The target was a DUF1330 domain-containing protein from Clostridia.

Target sequence: MEVDVLSLDINVEEFRKFKKSEDQGPVVMLNLLKFKPDGGAQRYGRYASQVEKMVTDRGGKTVYAGLAGELLTGSEEWDAVLLVRYPSRQAFLDMIKSAEYQKAHKDREAALERAVLYETRPGDLRSMGV

Starting antibody Fv, numbered sequentially along each of its heavy (HC) and light (LC) chains: VH: EVQLVESGGGLVQPGGSLRLSCAASGFSLSYSFIHWVRQAPGKGLEWVASILARIKNRSYADSVKGRFTISADTSKNTAYLQMNSLRAEDTAVYYCARNFQGTGPFSFFRNYFAYWGQGTLVTVSS VL: DIQMTQSPSSLSASVGDRVTITCRASQSIDDRLAWYQQKPGKAPKLLIYSASSLQSGVPSRFSGSRSGTDFTLTISSLQPEDFATYYCQQNDGVPFTFGQGTKVEIK

This is the structural model for those sequences.
Amino acid sequence: MEVDVLSLDINVEEFRKFKKSEDQGPVVMLNLLKFKPDGGAQRYGRYASQVEKMVTDRGGKTVYAGLAGELLTGSEEWDAVLLVRYPSRQAFLDMIKSAEYQKAHKDREAALERAVLYETRPGDLRSMGV
Amino acid sequence: EVQLVESGGGLVQPGGSLRLSCAASGFSLSYSFIHWVRQAPGKGLEWVASILARIKNRSYADSVKGRFTISADTSKNTAYLQMNSLRAEDTAVYYCARNFQGTGPFSFFRNYFAYWGQGTLVTVSS
Amino acid sequence: DIQMTQSPSSLSASVGDRVTITCRASQSIDDRLAWYQQKPGKAPKLLIYSASSLQSGVPSRFSGSRSGTDFTLTISSLQPEDFATYYCQQNDGVPFTFGQGTKVEIK
């Protein structure tokens, strides 16, 4: 039985579309993270170190991780930004279904006050006329 | 050169207060975890508190929760430990420490205490 | 909280001896364990991180190993500068807990 362990506030319709997609190309997952103030960042570190191996074992890579600096425009405050590349949607789905990920995910739930997980497609904005 | 220098230790009566300082140089305190670790005379090491100042992330040992407050002044590159309601068992040398600093996207999550100050002694007695 | 049980509490050894110190975690911590050396009146010094990785500048006579929740620090040939107290520390989660220490003394 599959367990839905992605997020506290999963968008069921978006996830259904993600699973049904025939696109076999790479995806980059945008993570915006807000840590619980009482030790959340350190708890997230334990999760992240475990998941990094799971990601690389499946051909993925953390392509960016940054601690938030000054919020120069906008009003939404976040603590960290991660970009994680997977070679395919299936690689991501295989990871989140695995027993080792489900164990690690408990640390993520304990660490985060809120988060965004947004699927993106690698691209070159110059080729799109922007 | 990374350096950490503690100050503010001294003799204080039970129930009293004291503020310790950890002056950092050679790195930005804002983007590093800073820890306080104490050692009672003839005893082992005990982690006390941690801060990541940029995101105001703090954690405390149960033995000090509600009595101690960790903070930072990033303009002075200095961390602080405010100690209130002090008890005889708080008598110790207090060290500040910084996490291992490597390269890569997750280096600041590593909680190995690679850099230490020289310590400052706090004595709580009548 | 994760308790770290370190043994022995003290030992006597001669220069050239092989010394082994053991640390046991009360639950699984994977490889998230460090070893520190402390000499009297000095701050601790990181020797080993991630159970078995040698910190830069630490002599190769120091090594660490793991078997489940049991961790071992080995000094292959004890030198005069190695007489000190050694601590293990878990960093799998807060509170970060230390073993009670092992004092290595001159025999």

All structures and binding outcomes here were predicted by computation, and none was measured in an experiment.

## Candidate 1: HC Pro105

Alanine in place of HC Pro105, in CDR-H3, was predicted to be harmless but brought no gain. Like proline, alanine rested against target Thr62, although nearby HC Phe108 lost its contact with target Leu67. The rigid proline ring therefore seemed dispensable. The starting design remained the current lead.

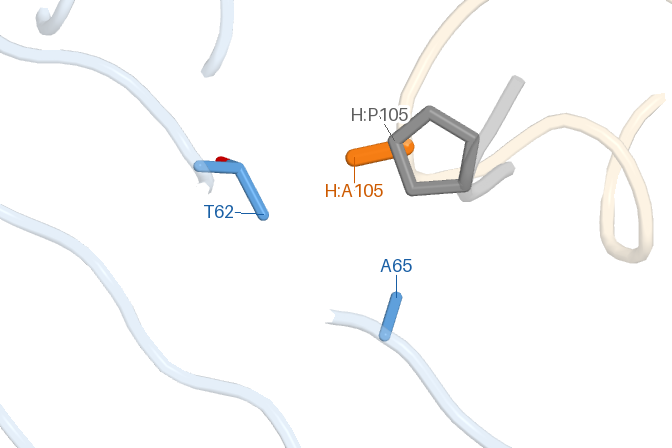
Alanine (orange) in place of HC Pro105 (gray), with target Thr62 and Ala65 (blue). Here and below, any dashes link polar atoms that lie close in one sampled model; a bond that most other predictions lack is treated as absent in the text.

## Candidate 2: HC Phe106 and LC Asp92

Tyrosine in place of HC Phe106, in CDR-H3, and serine in place of LC Asp92, in CDR-L3, left predicted affinity about level. Phenylalanine had lain against target Ala48, Glu52, Thr62 and Leu82. Tyrosine gave up the Glu52 contact but added a hydrogen bond to Thr62. The uncharged serine lost aspartate's salt bridge to target Arg46 and only grazed the surface. A gain may have offset a loss, or neither edit mattered much. Neither was kept.

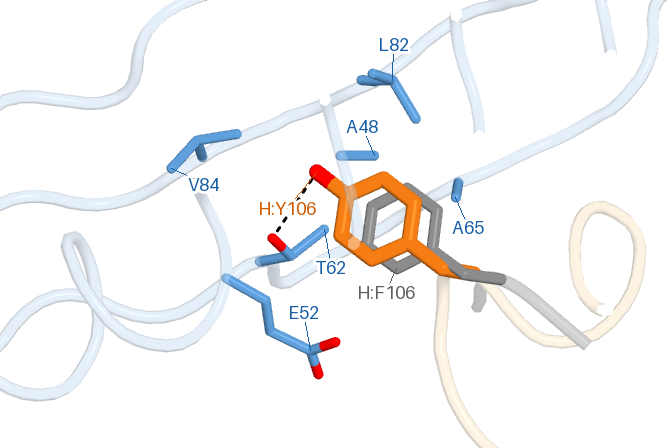
Tyrosine in place of HC Phe106, with target residues including Ala48, Glu52, Thr62 and Leu82.

## Candidate 3: HC Phe106 and LC Asp30

With leucine in place of HC Phe106 and asparagine in place of LC Asp30, the modelled interface improved. The smaller, still hydrophobic leucine stayed against target Ala48 and Glu52 on a helix but no longer reached the strand residues Thr62 and Leu82. Its neighbour HC Pro105 gained contact with target Tyr64.

LC position 30, in CDR-L1, made no lasting contact before or after, though removing a charge can act at a distance. The benefit could not be assigned to either edit alone, and both were carried forward in what became the current lead.

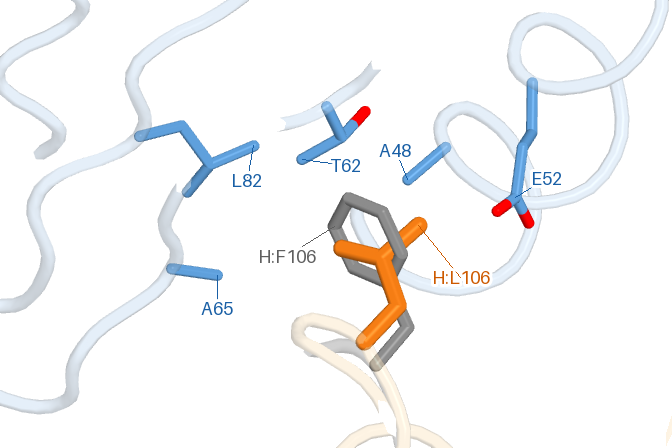
Leucine in place of HC Phe106, with target Ala48, Glu52, Thr62, Ala65 and Leu82.

## Candidate 4: HC Asn111

Glutamine in place of HC Asn111, in CDR-H3, made little difference in silico and was not retained. Asparagine had only brushed target Gln42, and the longer amide found no stable partner, so there was apparently little to lose.

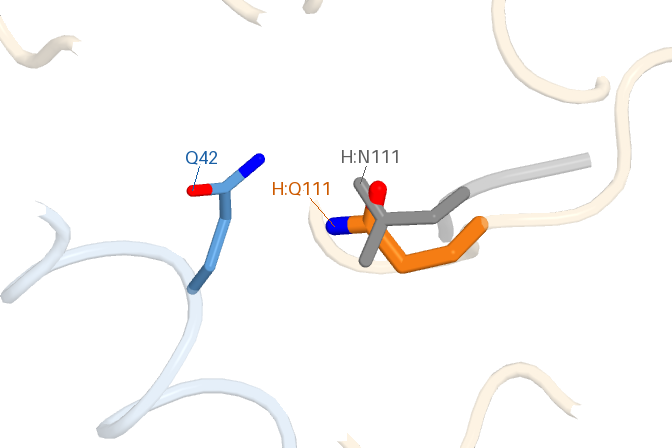
Glutamine in place of HC Asn111, with target Gln42.

## Candidate 5: HC Phe33 and LC Arg32

This candidate put histidine in place of HC Phe33, in CDR-H1, and tyrosine in place of LC Arg32, in CDR-L1. Predicted affinity fell sharply, and both edits were dropped. Yet histidine preserved phenylalanine's packing against target Gln42 and added a hydrogen bond, while tyrosine met target Ser49 as arginine had.

In CDR-H2, HC Asn57 gained hydrogen bonds to the backbone of target Gly40 and Ala41, HC Ile55 parted from target Leu67, and HC Arg58 lost its backbone hydrogen bond to target Pro37. These contacts did not explain so large a fall. The more polar ring at HC position 33 or the lost positive charge at LC position 32 might have contributed.

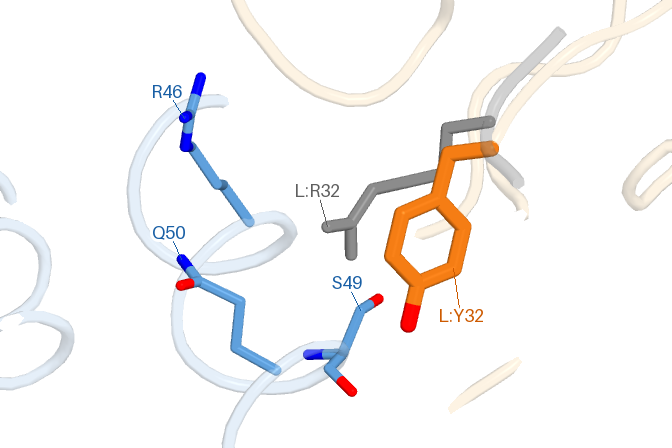
Tyrosine in place of LC Arg32, with target Arg46, Ser49 and Gln50.

## Candidate 6: HC Ser59

Valine in place of HC Ser59, in CDR-H2, was on a par with the current lead by the score. Serine's hydrogen bond to target Gln42 gave way to nonpolar packing on the same residue. Among other shifts, HC Phe33 reached target Ala41 and HC Phe109 left target Gly45. New packing may have made up for the losses, but the edit was not adopted.

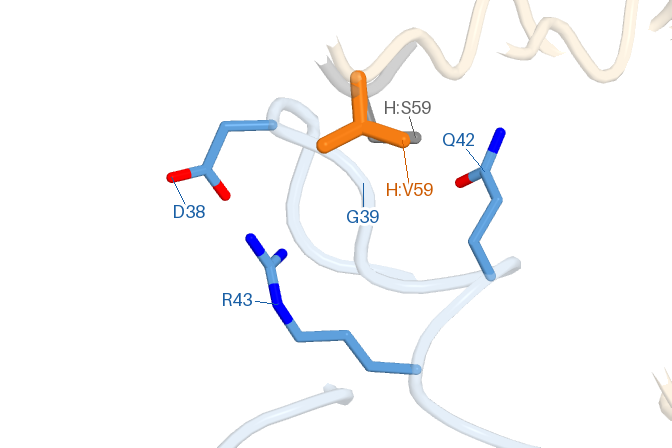
Valine in place of HC Ser59, with target Asp38, Gly39, Gln42 and Arg43.

## Candidate 7: HC Arg54 and HC Leu106

Leucine in place of HC Arg54, in CDR-H2, together with phenylalanine in place of HC Leu106, neither raised nor lowered predicted affinity appreciably. Arginine had lain against target Leu67 and Gly69 and hydrogen-bonded to the backbone of Ala68 and Gly69. Leucine, whose side chain cannot form such bonds, kept only the Leu67 contact. The restored phenylalanine met target Thr62 and Leu82 instead of Ala48 and Glu52. Opposing effects could have cancelled, and the current lead stood.

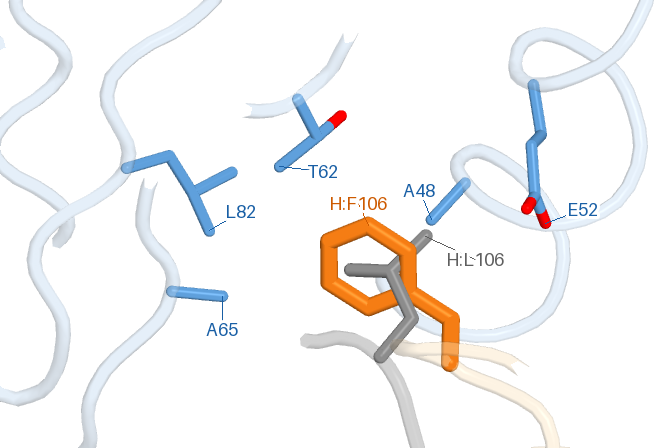
Phenylalanine in place of HC Leu106, with target Ala48, Glu52, Thr62, Ala65 and Leu82.

## Candidate 8: HC Ile55

Methionine in place of HC Ile55, in CDR-H2, was predicted to be harmful. Isoleucine had fitted against target Phe35, Leu67 and Asp79. Methionine lost the Phe35 contact, and HC Arg54 also came away from target Leu67. Since both side chains are hydrophobic, shape was the likely cause: compact, branched isoleucine seemed to fill this spot better than a flexible, unbranched chain. Isoleucine stayed.

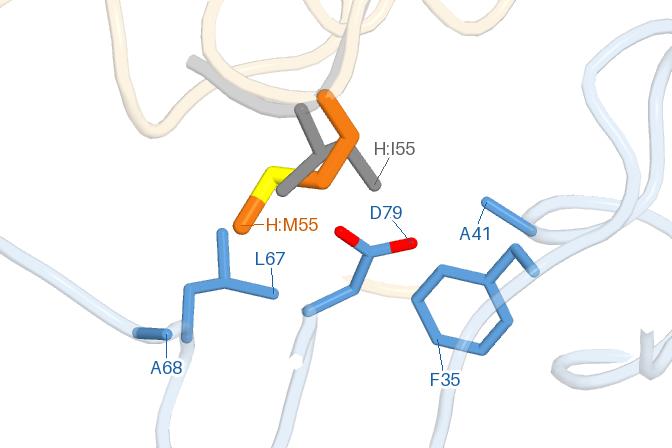
Methionine in place of HC Ile55, with target residues including Phe35, Leu67 and Asp79.

## Candidate 9: HC Phe33

With isoleucine in place of HC Phe33, the design underperformed the current lead in silico. The aromatic ring had offered target Gln42 a broad face, whereas isoleucine scarcely reached it, and the hydrogen bond from HC Ser59 to Gln42 disappeared too. New polar contacts elsewhere, including a salt bridge from LC Arg32 to target Glu52, apparently did not compensate. The edit was discarded.

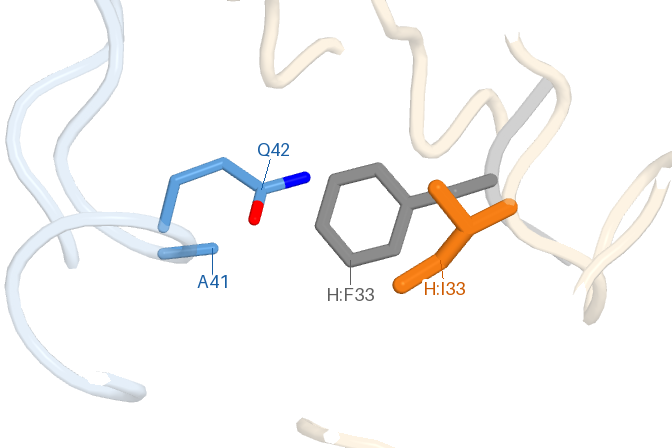
Isoleucine in place of HC Phe33, with target Ala41 and Gln42.

## Candidate 10: HC Phe33

Threonine in place of HC Phe33 was inferior by the score and was set aside. This small polar residue made only glancing contact with target Gln42, though HC Asn57 gained hydrogen bonds to the target backbone. Threonine and isoleucine differ in polarity but both gave up the ring's packing, suggesting that size and shape mattered here.

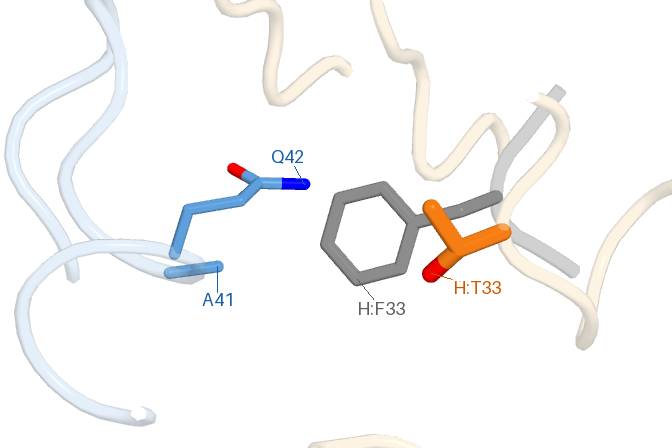
Threonine in place of HC Phe33, with target Ala41 and Gln42.

## Candidate 11: HC Ser28

Alanine in place of HC Ser28, in CDR-H1, left predicted affinity essentially unchanged. Neither residue engaged the target consistently, so removing the hydroxyl probably cost the interface nothing. The current lead kept its serine.

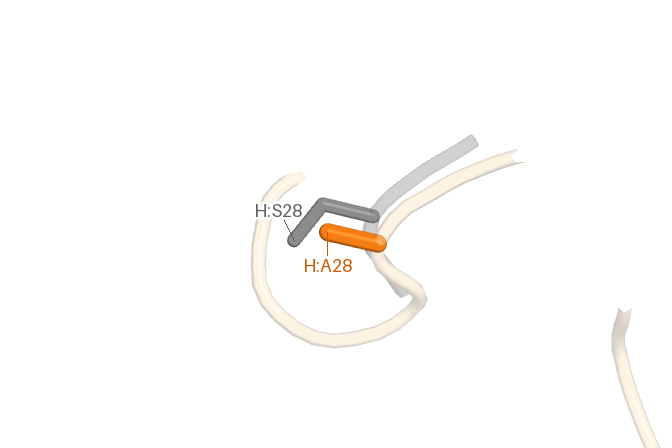
Alanine in place of HC Ser28, with no target residue near enough to be shown.

## Candidate 12: HC Phe33 and HC Ser50

With tyrosine in place of HC Phe33 and glycine in place of HC Ser50, in CDR-H2, the modelled interface deteriorated. Tyrosine still lay against target Gln42, and glycine lost only serine's faint contact with that residue, so the contacts offered little explanation. The added hydroxyl may have fitted poorly, or glycine may have loosened the backbone. Neither edit went forward.

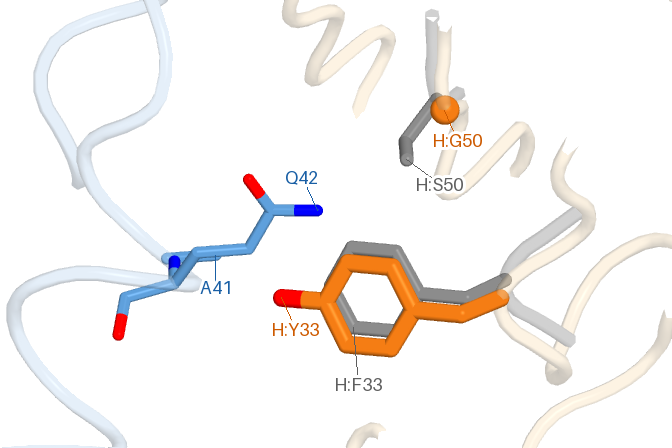
Tyrosine in place of HC Phe33 and glycine in place of HC Ser50, with target Ala41 and Gln42.

## Candidate 13: HC Arg54

With glutamine in place of HC Arg54, predicted affinity rose, and this candidate became the current lead. Glutamine let go of target Gly69 but preserved the packing against Leu67 and the hydrogen bond to the Ala68 backbone. A shorter, neutral hydrogen-bond donor may have suited this edge of the site.

Elsewhere, HC Phe33 reached target Ala41 and HC Asn57 bonded to the backbone of target Gly40 and Ala41, while some other CDR-H2 contacts were lost. The same shifts had accompanied candidate 7 without a net gain, so they did not settle the cause.

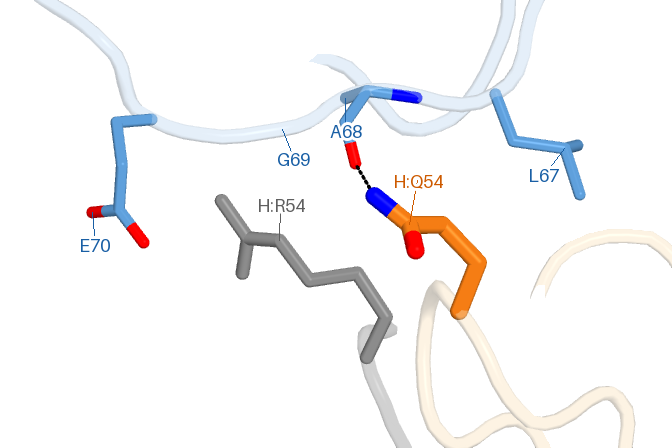
Glutamine in place of HC Arg54, with target Leu67, Ala68, Gly69 and Glu70.

## Candidate 14: HC Phe108

Isoleucine in place of HC Phe108, in CDR-H3, was predicted to be harmless, with no advantage. Phenylalanine had leaned on target Leu67, which isoleucine only skimmed, while HC Leu106 gained contact with target Glu52. The ring seemed replaceable, perhaps because other HC residues also covered Leu67. The edit was not kept.

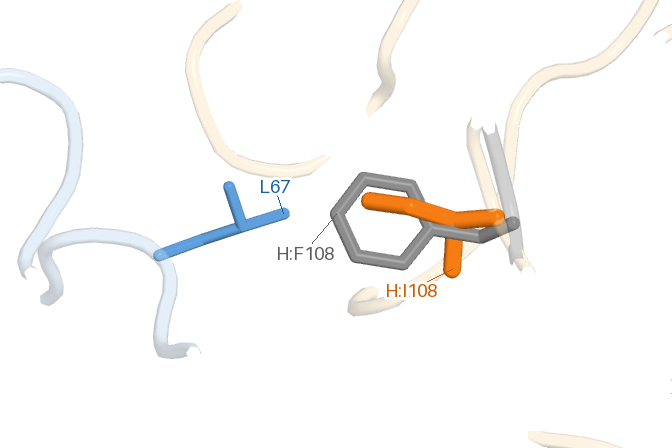
Isoleucine in place of HC Phe108, with target Leu67.

## The resulting design

The best design overall was candidate 13, with glutamine in place of HC Arg54, leucine in place of HC Phe106 and asparagine in place of LC Asp30. It was far superior to the starting Fv by the score, and its interface was predicted with moderate confidence.

Final sequence: VH: EVQLVESGGGLVQPGGSLRLSCAASGFSLSYSFIHWVRQAPGKGLEWVASILAQIKNRSYADSVKGRFTISADTSKNTAYLQMNSLRAEDTAVYYCARNFQGTGPLSFFRNYFAYWGQGTLVTVSS VL: DIQMTQSPSSLSASVGDRVTITCRASQSINDRLAWYQQKPGKAPKLLIYSASSLQSGVPSRFSGSRSGTDFTLTISSLQPEDFATYYCQQNDGVPFTFGQGTKVEIK

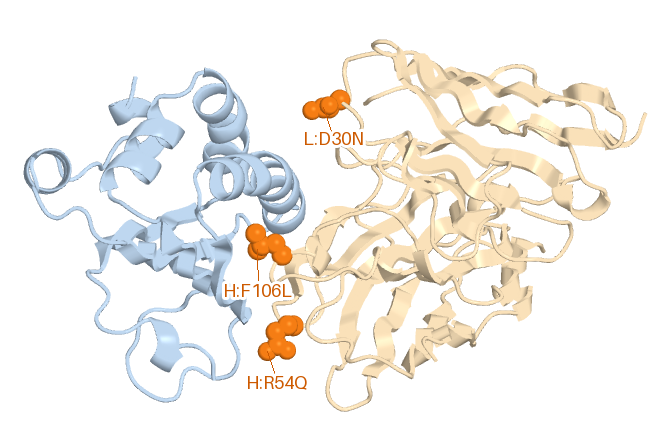
The whole final complex, with the target pale blue, the binder pale orange and the side chains that differ from the start as orange spheres.

The predictions favored a binder that surrounded target Gln42 and Leu67. In the final model, HC Phe33, LC Val94 and LC Phe96 enclosed Gln42, and HC Asn111 hydrogen-bonded to it. HC Tyr31, Leu52, Gln54 and Phe108 gave Leu67 a largely nonpolar cover. HC Asn57 and Arg58 bonded to the target backbone, HC Phe109 met target Tyr44 and Gly45, and LC Asp92 paired with target Arg46.

The preferred side chains were phenylalanine at HC 33, branched isoleucine at HC 55 against target Phe35, and neutral, hydrogen-bonding glutamine at HC 54. Leucine at HC 106, which finally lay against target Thr62, was favored in combination with asparagine at LC 30. HC positions 28, 59, 105, 108 and 111 tolerated the edits tried. The predictions argued against methionine at HC 55 and against replacing HC Phe33, since every candidate that changed that ring, alone or alongside another edit, lost predicted affinity.